Mutating an antibody Fv against a UPF0058 family protein

A helical aspartate, set among arginine and lysine side chains, marks the site studied here on a UPF0058 family protein from Haloarculaceae. All structures and outcomes below are computed predictions, untested by experiment.

Target sequence: MRKQELIHIHSLLVVTRQHLAEQADIEIPADAFDGYDDSGIGPTAIAERKDAHKAAVHQLLDGFQTTLNTHKKSADALTPSSESVDASPAQSS

Starting Fv: VH: QVQLQESGAEVMKPGASVKISCKATGYTFTDNEMEWVKQRPGHGLEWIGEIDPEYGETYYNEKFKGKATFTADTSSNTAYMQLSSLTSEDSAVYYCARLEYLVMYWGQGTTLTVSS VL: DIELTQSPATLSVTPGDSVSLSCRASQSVNRILHWYQQKSHESPRLLIKYAKTLESGIPSRFSGSGSGTDFTLSINSVETEDFGMYFCQQMYFRPPTFGGGTKLEIK

Predicted complex (target, then binder):
Amino acid sequence: MRKQELIHIHSLLVVTRQHLAEQADIEIPADAFDGYDDSGIGPTAIAERKDAHKAAVHQLLDGFQTTLNTHKKSADALTPSSESVDASPAQSS
Amino acid sequence: QVQLQESGAEVMKPGASVKISCKATGYTFTDNEMEWVKQRPGHGLEWIGEIDPEYGETYYNEKFKGKATFTADTSSNTAYMQLSSLTSEDSAVYYCARLEYLVMYWGQGTTLTVSS
Amino acid sequence: DIELTQSPATLSVTPGDSVSLSCRASQSVNRILHWYQQKSHESPRLLIKYAKTLESGIPSRFSGSGSGTDFTLSINSVETEDFGMYFCQQMYFRPPTFGGGTKLEIK
Repeated sequence: MRKQELIHIHSLLVVTRQHLAEQADIEIPADAFDGYDDSGIGPTAIAERKDAHKAAVHQLLDGFQTTLNTHKKSADALTPSSESVDASPAQSS
Repeated sequence: QVQLQESGAEVMKPGASVKISCKATGYTFTDNEMEWVKQRPGHGLEWIGEIDPEYGETYYNEKFKGKATFTADTSSNTAYMQLSSLTSEDSAVYYCARLEYLVMYWGQGTTLTVSS
Repeated sequence: DIELTQSPATLSVTPGDSVSLSCRASQSVNRILHWYQQKSHESPRLLIKYAKTLESGIPSRFSGSGSGTDFTLSINSVETEDFGMYFCQQMYFRPPTFGGGTKLEIK
């Protein structure tokens, strides 16, 4: 992949993260994007080497994957496997 | 698993040229830049430059422009560095290193001795 | 070029001592600073990446800290296998540069 293509992807992923952070029903884990934030390499660093943008994209994708996995666990916990008996309105799961 | 195997030690005369090879195994050769580093006692570690084997793009430390030339052969998964017009200052250990997310993973090094 | 100044140049210690090695950059390299160990006649071995992240397979007695210009490698309770050279390396600016090294030797 060319460096400019990586910079475009990097920029789009930053915007995507911002959009997700603004959604009321999406909870981003506090440390999901620590790898990205700790690198100090943003999409405007166009003079940085190609591998710097590759690393940034990888860290952003890891943050998205962590967020999606956490959201999936929360959704799965809200829909546990059913038991056939109706006597448990006080049950939680 | 991932390995970089450099060519063997070289003894050369001043004015000659040498070509050091770095064979990559255990990963897709075109996925990562290959870095080259020089080490001399008393001068530490110096970055020579890099090659992107996917596109053949090269970047050289200004100090080594005209001294070092990088090539890559994707059919044999091998990177090469040629050093020209050898002098005693070129006597050193030369490393190739795979670049992965700004981290270097090093080959075993090639010792070059330039003596008259 | 970014100058990395390592101190001290030599550390003489007894096994079991805890030590800290300093690396100072001439301008901010953010957290794109790595620590390598090099023993005699061996290639550099990655210990710490991105200032503080321990590489897989490296003992937990190694740790890194710092950001910007001041970085520290710490070894809690030095073992005999830890003696050798230690280098910091910045990968934020081109060209990447290395510190002059700290030699850790037995007292």

Numbering is sequential along each chain. The aspartate is target D51, which the third heavy-chain loop contacts in the starting model. Acidic heavy-chain residues meet target R2, R49, K50 and K54, while the light chain lies against target D38 and S39. The starting Fv is the first working design, and each variant is built on the working design and compared with it.

1. The first design carries heavy E50->D/D52->Y, replacing residues that form salt bridges with target R49 and K50, respectively. Its association with the target is predicted to be disfavored relative to the working design. No reliable pose emerges. Shortening one acid and removing the other may break both ion pairs, although their separate effects are unknown.

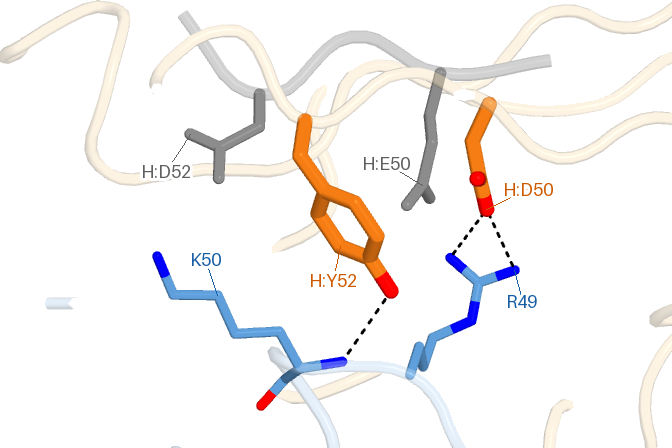
Heavy E50->D/D52->Y near target R49 and K50, with old side chains gray, new ones orange and target residues blue. Only one of the repeated predictions is pictured each time, with dashes for its possible hydrogen bonds; the discussion ignores those that don't recur across predictions.

2. Heavy L99->A/light M91->L alters a leucine resting on target D51 and a methionine that grazes target R49. The bottom line is that predicted binding is unaffected. Heavy A99 hardly reaches target D51, light L91 makes a backbone hydrogen bond to target R49, and heavy E33 trades its salt bridge with target K54 for backbone contacts at target K50 and D51. Gains and losses may cancel.

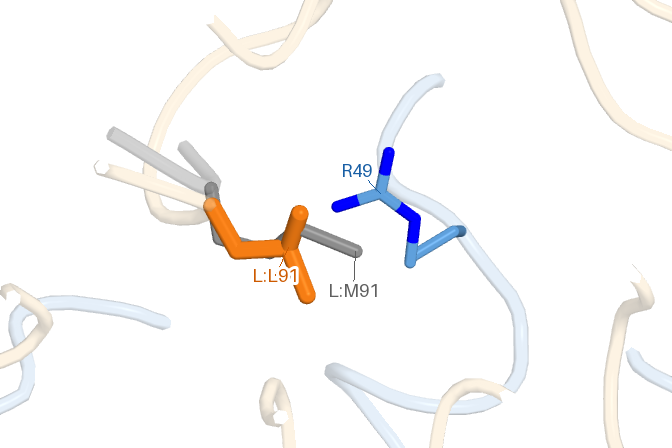
Light M91->L beside target R49.

3. Heavy L102->H is paired with light I32->L. The leucine packs against target R49, D51 and A52 and makes a backbone hydrogen bond to target D51, while the isoleucine touches target S39. The predicted verdict is an impaired binder. The complex cannot be placed with confidence. A polar ring may fit poorly where leucine lay, but the light-chain mutation could also contribute.

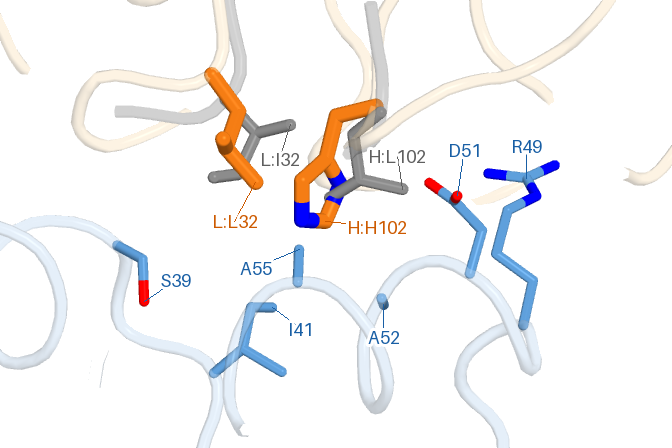
Heavy L102->H/light I32->L with target S39, I41, R49, D51, A52 and A55.

4. Light R31->K/K52->T changes both residues that form salt bridges with target D38. For this binder, the modelled association is on par with that of the working design. Light K31 still lies against target D38, but both bridges disappear, as does that between heavy E33 and target K54. These ion pairs seem dispensable, perhaps because water competes well for them.

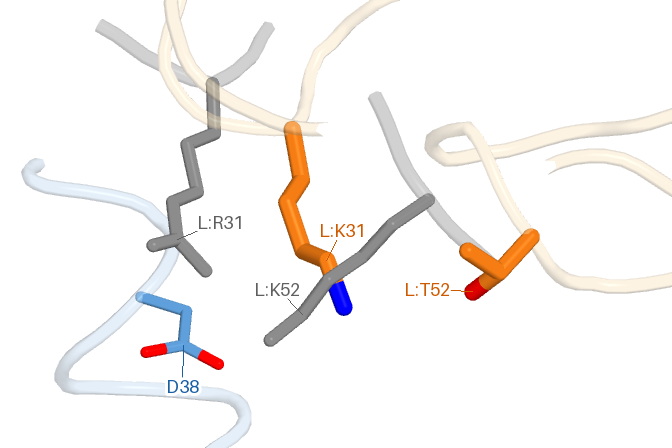
Light R31->K/K52->T beside target D38.

5. Heavy Y101->H/L102->V changes the leucine of design 3 and its neighbor, a tyrosine that lies along target K54, A55 and H58 and makes a backbone hydrogen bond to target D51. The computed result is poorer binding. No dependable pose is found. Both replacements are smaller and probably cover less of the target helix.

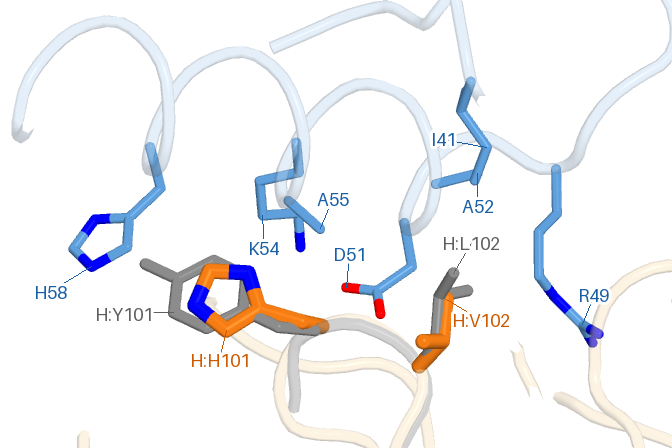
Heavy Y101->H/L102->V laid onto the earlier design's pose, with target I41, R49, D51, A52, K54, A55 and H58.

6. In heavy D31->Q/light I32->N, the aspartate has a backbone hydrogen bond to target K54 and the isoleucine rests on target S39. The variant is judged an equivalent binder in prediction. Heavy Q31 keeps the bond, as a main-chain contact can despite a new side chain. Light N32 only brushes target S39, suggesting that this packing contributes little.

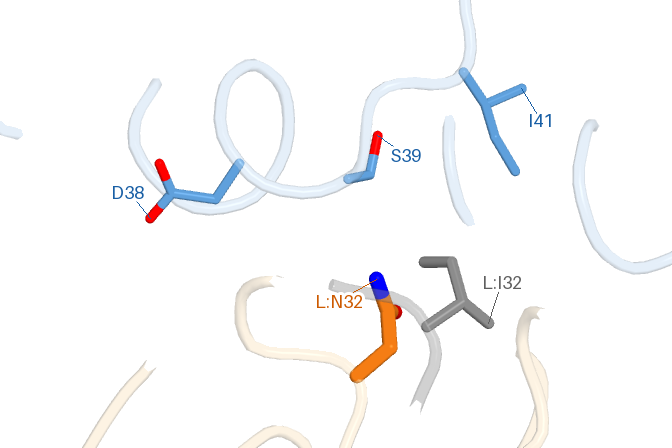
Light I32->N near target D38, S39 and I41.

7. Heavy E100->R/light Y92->R replaces a glutamate that grazes target D51 and a tyrosine in faint contact with target G40, I41 and E48. Association is predicted to be strongly favored, and this variant becomes the working design. Light R92 forms a salt bridge with target E48, while heavy R100 stays at the margin of target D51. The new ion pair and the reversal of a negative charge near the aspartate are both plausible causes.

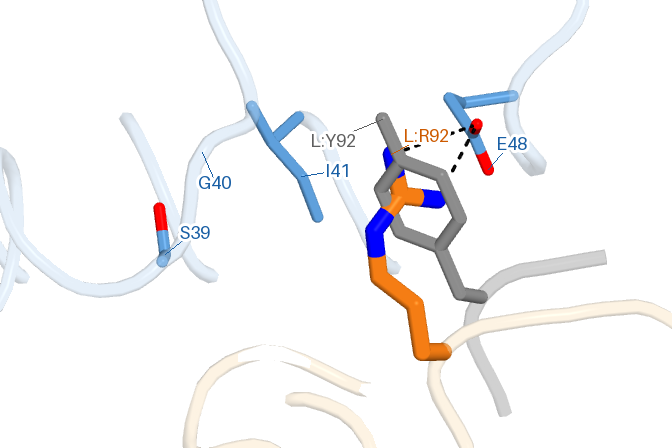
Light Y92->R with target S39, G40, I41 and E48.

8. The next design is heavy E54->R/light I32->E. The glutamate bonds to the backbone of target M1 and pairs with target K50, and the isoleucine now packs against target I41. The outcome is much poorer predicted binding. Heavy R54 loses both bonds, and light E32 scarcely touches target S39 and I41. Arginine is probably unwelcome beside target K50, and an acid may suit the hydrophobic target I41 badly.

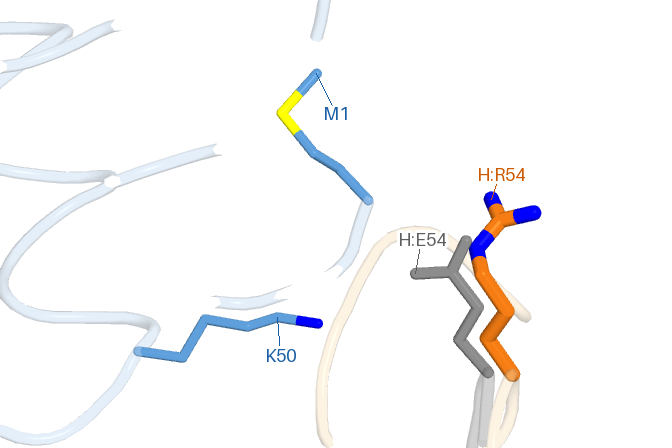
Heavy E54->R near target M1 and K50.

9. Heavy D31->P/Y55->T alters the residue hydrogen-bonded to target K54 and a tyrosine that covers target M1 and R2, bonding to the backbone of the former. The model's verdict is an impaired binder. Neither new residue holds a steady contact, and heavy L102 loses its packing on target R49 and A55. Threonine probably cannot reach the target's N-terminus, and proline may distort the loop where glutamine was tolerated.

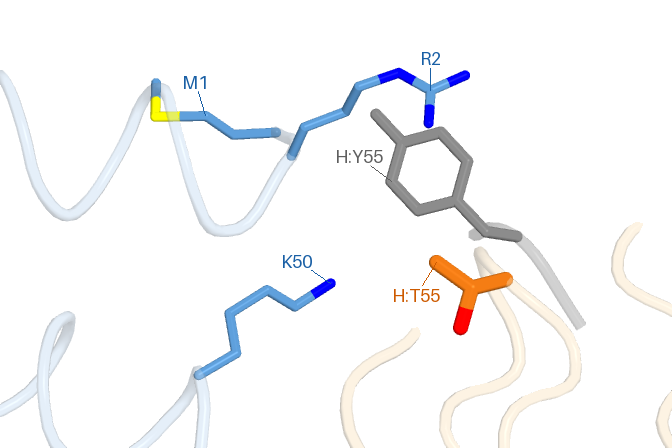
Heavy Y55->T with target M1, R2 and K50.

10. Light F93->G/R94->W replaces a phenylalanine without steady contacts and an arginine lying against the like-charged target R49. The computed association is favored, and the working design takes on both mutations. Light G93 makes no steady contact, light W94 only grazes target R49, and light N30 gains a hydrogen bond to the backbone of target D38. Relief of repulsion is one possible reason, and glycine's freedom to reshape the loop is another.

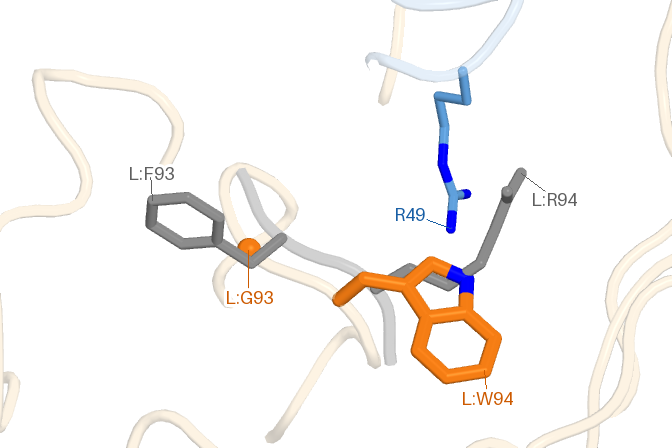
Light F93->G/R94->W near target R49.

11. Heavy R100->G/light R92->A removes the arginine at the edge of target D51 and the one that touches target I41 and pairs with target E48. Binding is expected to be poorer. Light A92 barely reaches target E48, and a salt bridge from heavy E35 to target R49 also disappears. This supports the value of the two arginines, again without separating them.

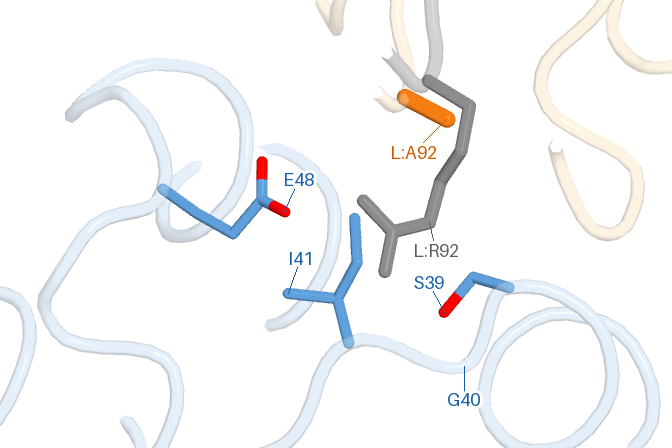
Light R92->A with target S39, G40, I41 and E48.

12. Heavy Y101->R/L102->G revisits the pair that together covers target R49, D51, A52, K54, A55 and H58. The variant is predicted to be a severely impaired binder. Heavy R101 touches and hydrogen-bonds to target H58 alone, while heavy G102 keeps only the backbone bond to target D51. A new polar contact apparently cannot repay the loss of so much packing.

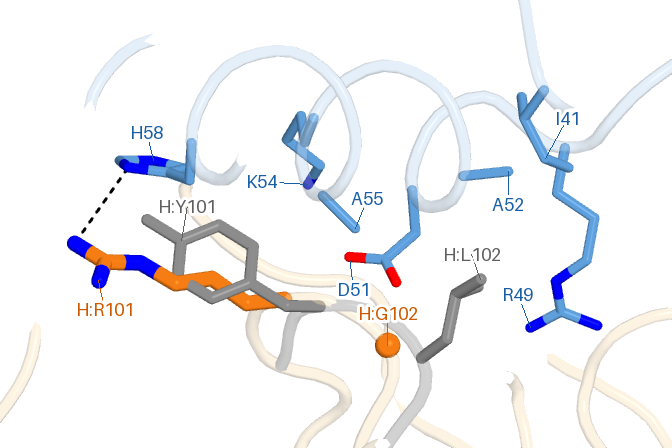
Heavy Y101->R/L102->G with target I41, R49, D51, A52, K54, A55 and H58.

13. Light K52->R changes a lysine that by now has no steady contact with the target. The predicted association matches that of the working design. Arginine finds no partner either, consistent with the tolerance of this position in design 4.

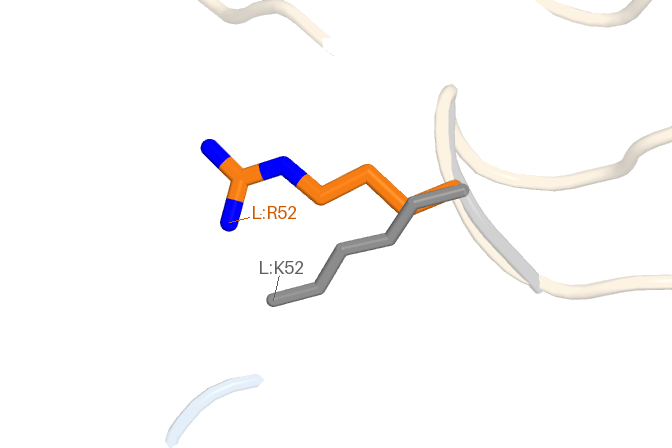
Light K52->R, with no target residue close enough to be drawn.

14. Heavy M34->I/light W94->R changes a methionine with no steady target contact and the tryptophan that brushes target R49. On balance, modelled binding is unaffected. Heavy I34 gains no contact, and light R94 again lies against target R49 despite their like charges. Relief of that repulsion thus looks a doubtful explanation for design 10, unless the heavy-chain mutation masks a loss.

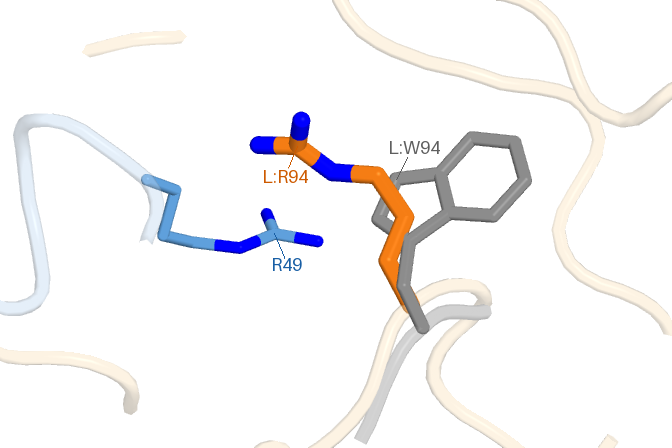
Light W94->R beside target R49.

15. Heavy M34->I is next made alone, at the same non-contacting position. The prediction is an equivalent binder. Isoleucine again makes no steady contact, so masking in design 14 is unlikely. Light G93 may therefore matter more than the tryptophan in design 10, although it is never tested singly.

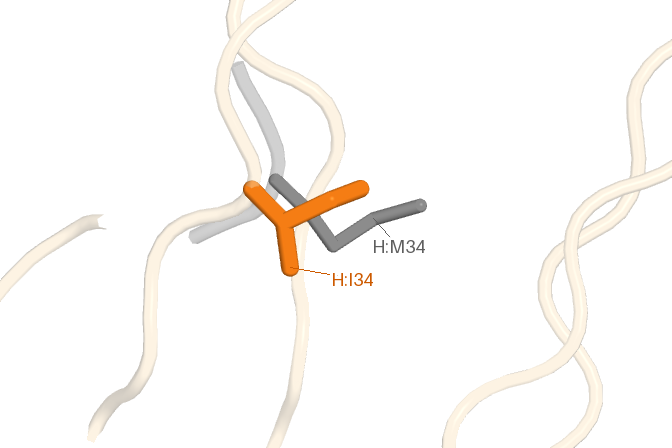
Heavy M34->I, with no target residue close enough to be drawn.

16. Heavy E54->M/Y101->Q replaces the glutamate bonded to target M1 and K50 and the tyrosine lying along target K54, A55 and H58. For this binder, association is computed to be disfavored. Heavy M54 has no lasting contact. Heavy Q101 keeps the backbone bond to target D51 and touches target A55 and H58, but no longer target K54. The lost charge, the lost ring or both may be responsible.

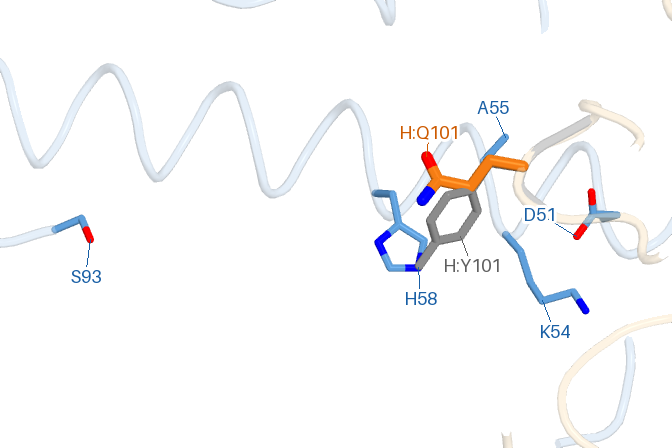
Heavy Y101->Q with target D51, K54, A55, H58 and S93.

17. Light P95->V replaces a proline that makes no steady contact with the target. The result is improved predicted binding, and the mutation joins the working design. Valine makes no steady contact either, but light W94 now packs on target E48 and bonds to the backbone of target A47, while light M91 settles against target R49. Removing proline's backbone constraint probably lets the loop fit more closely.

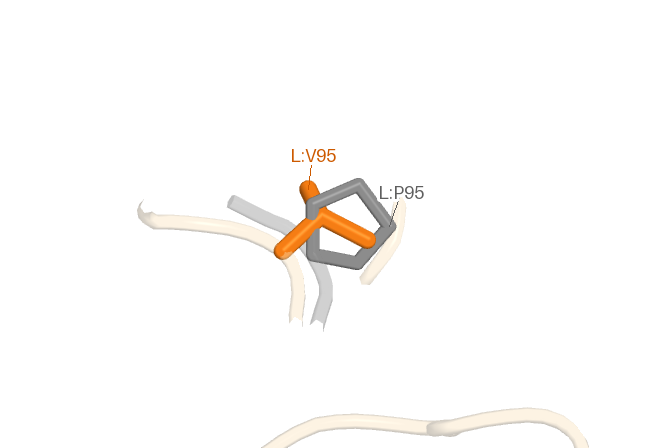
Light P95->V, with no target residue close enough to be drawn.

18. Heavy Y105->A trims a tyrosine that has no lasting target contact. The computed verdict is an equivalent binder, so the working design stands. Alanine has no such contact either, and new packing of heavy L99 on target R49 and light R92 on target I41 brings no evident benefit.

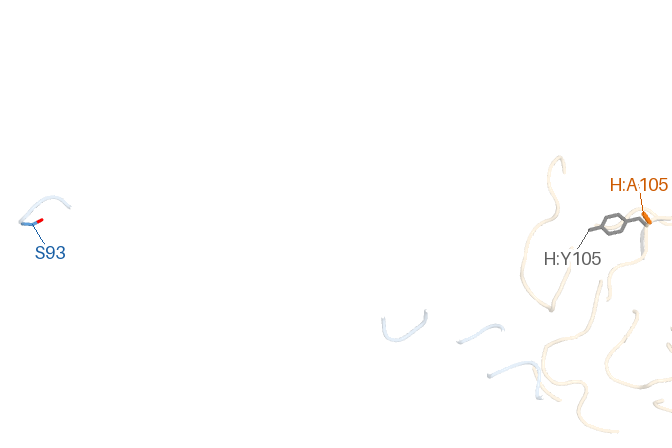
Heavy Y105->A near target S93.

Design 17 is the best overall, combining heavy E100->R with light Y92->R/F93->G/R94->W/P95->V. It is predicted to bind far better than the starting Fv, and its interface is modelled with confidence.

Final Fv: VH: QVQLQESGAEVMKPGASVKISCKATGYTFTDNEMEWVKQRPGHGLEWIGEIDPEYGETYYNEKFKGKATFTADTSSNTAYMQLSSLTSEDSAVYYCARLRYLVMYWGQGTTLTVSS VL: DIELTQSPATLSVTPGDSVSLSCRASQSVNRILHWYQQKSHESPRLLIKYAKTLESGIPSRFSGSGSGTDFTLSINSVETEDFGMYFCQQMRGWVPTFGGGTKLEIK

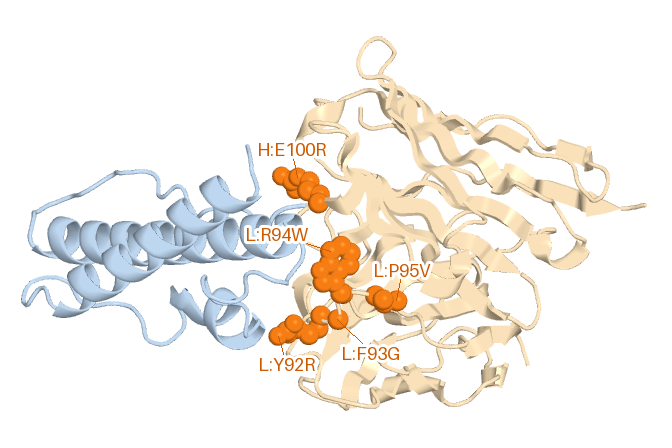
The whole final complex, with the target pale blue, the binder pale orange and side chains that differ from the start as orange spheres.

The predictions favor a binder that covers the helix around target D51 with an aromatic residue at heavy 101 and leucine at heavy 102. They favor keeping the acids at heavy 50, 52 and 54 opposite target R49 and K50, and tyrosine at heavy 55 over target M1 and R2. Arginines at light 92, facing target E48, and heavy 100, near target D51, are favored as a pair. The third light-chain loop fares best with glycine at 93 and valine in place of proline at 95, where tryptophan at 94 can then meet target A47, E48 and R49. The salt bridges to target D38 appear optional. The changes to avoid are smaller or more polar residues at heavy 101 and 102, loss or reversal of the acids facing target R49 and K50, and a short side chain at heavy 55, although each was tested only alongside another mutation.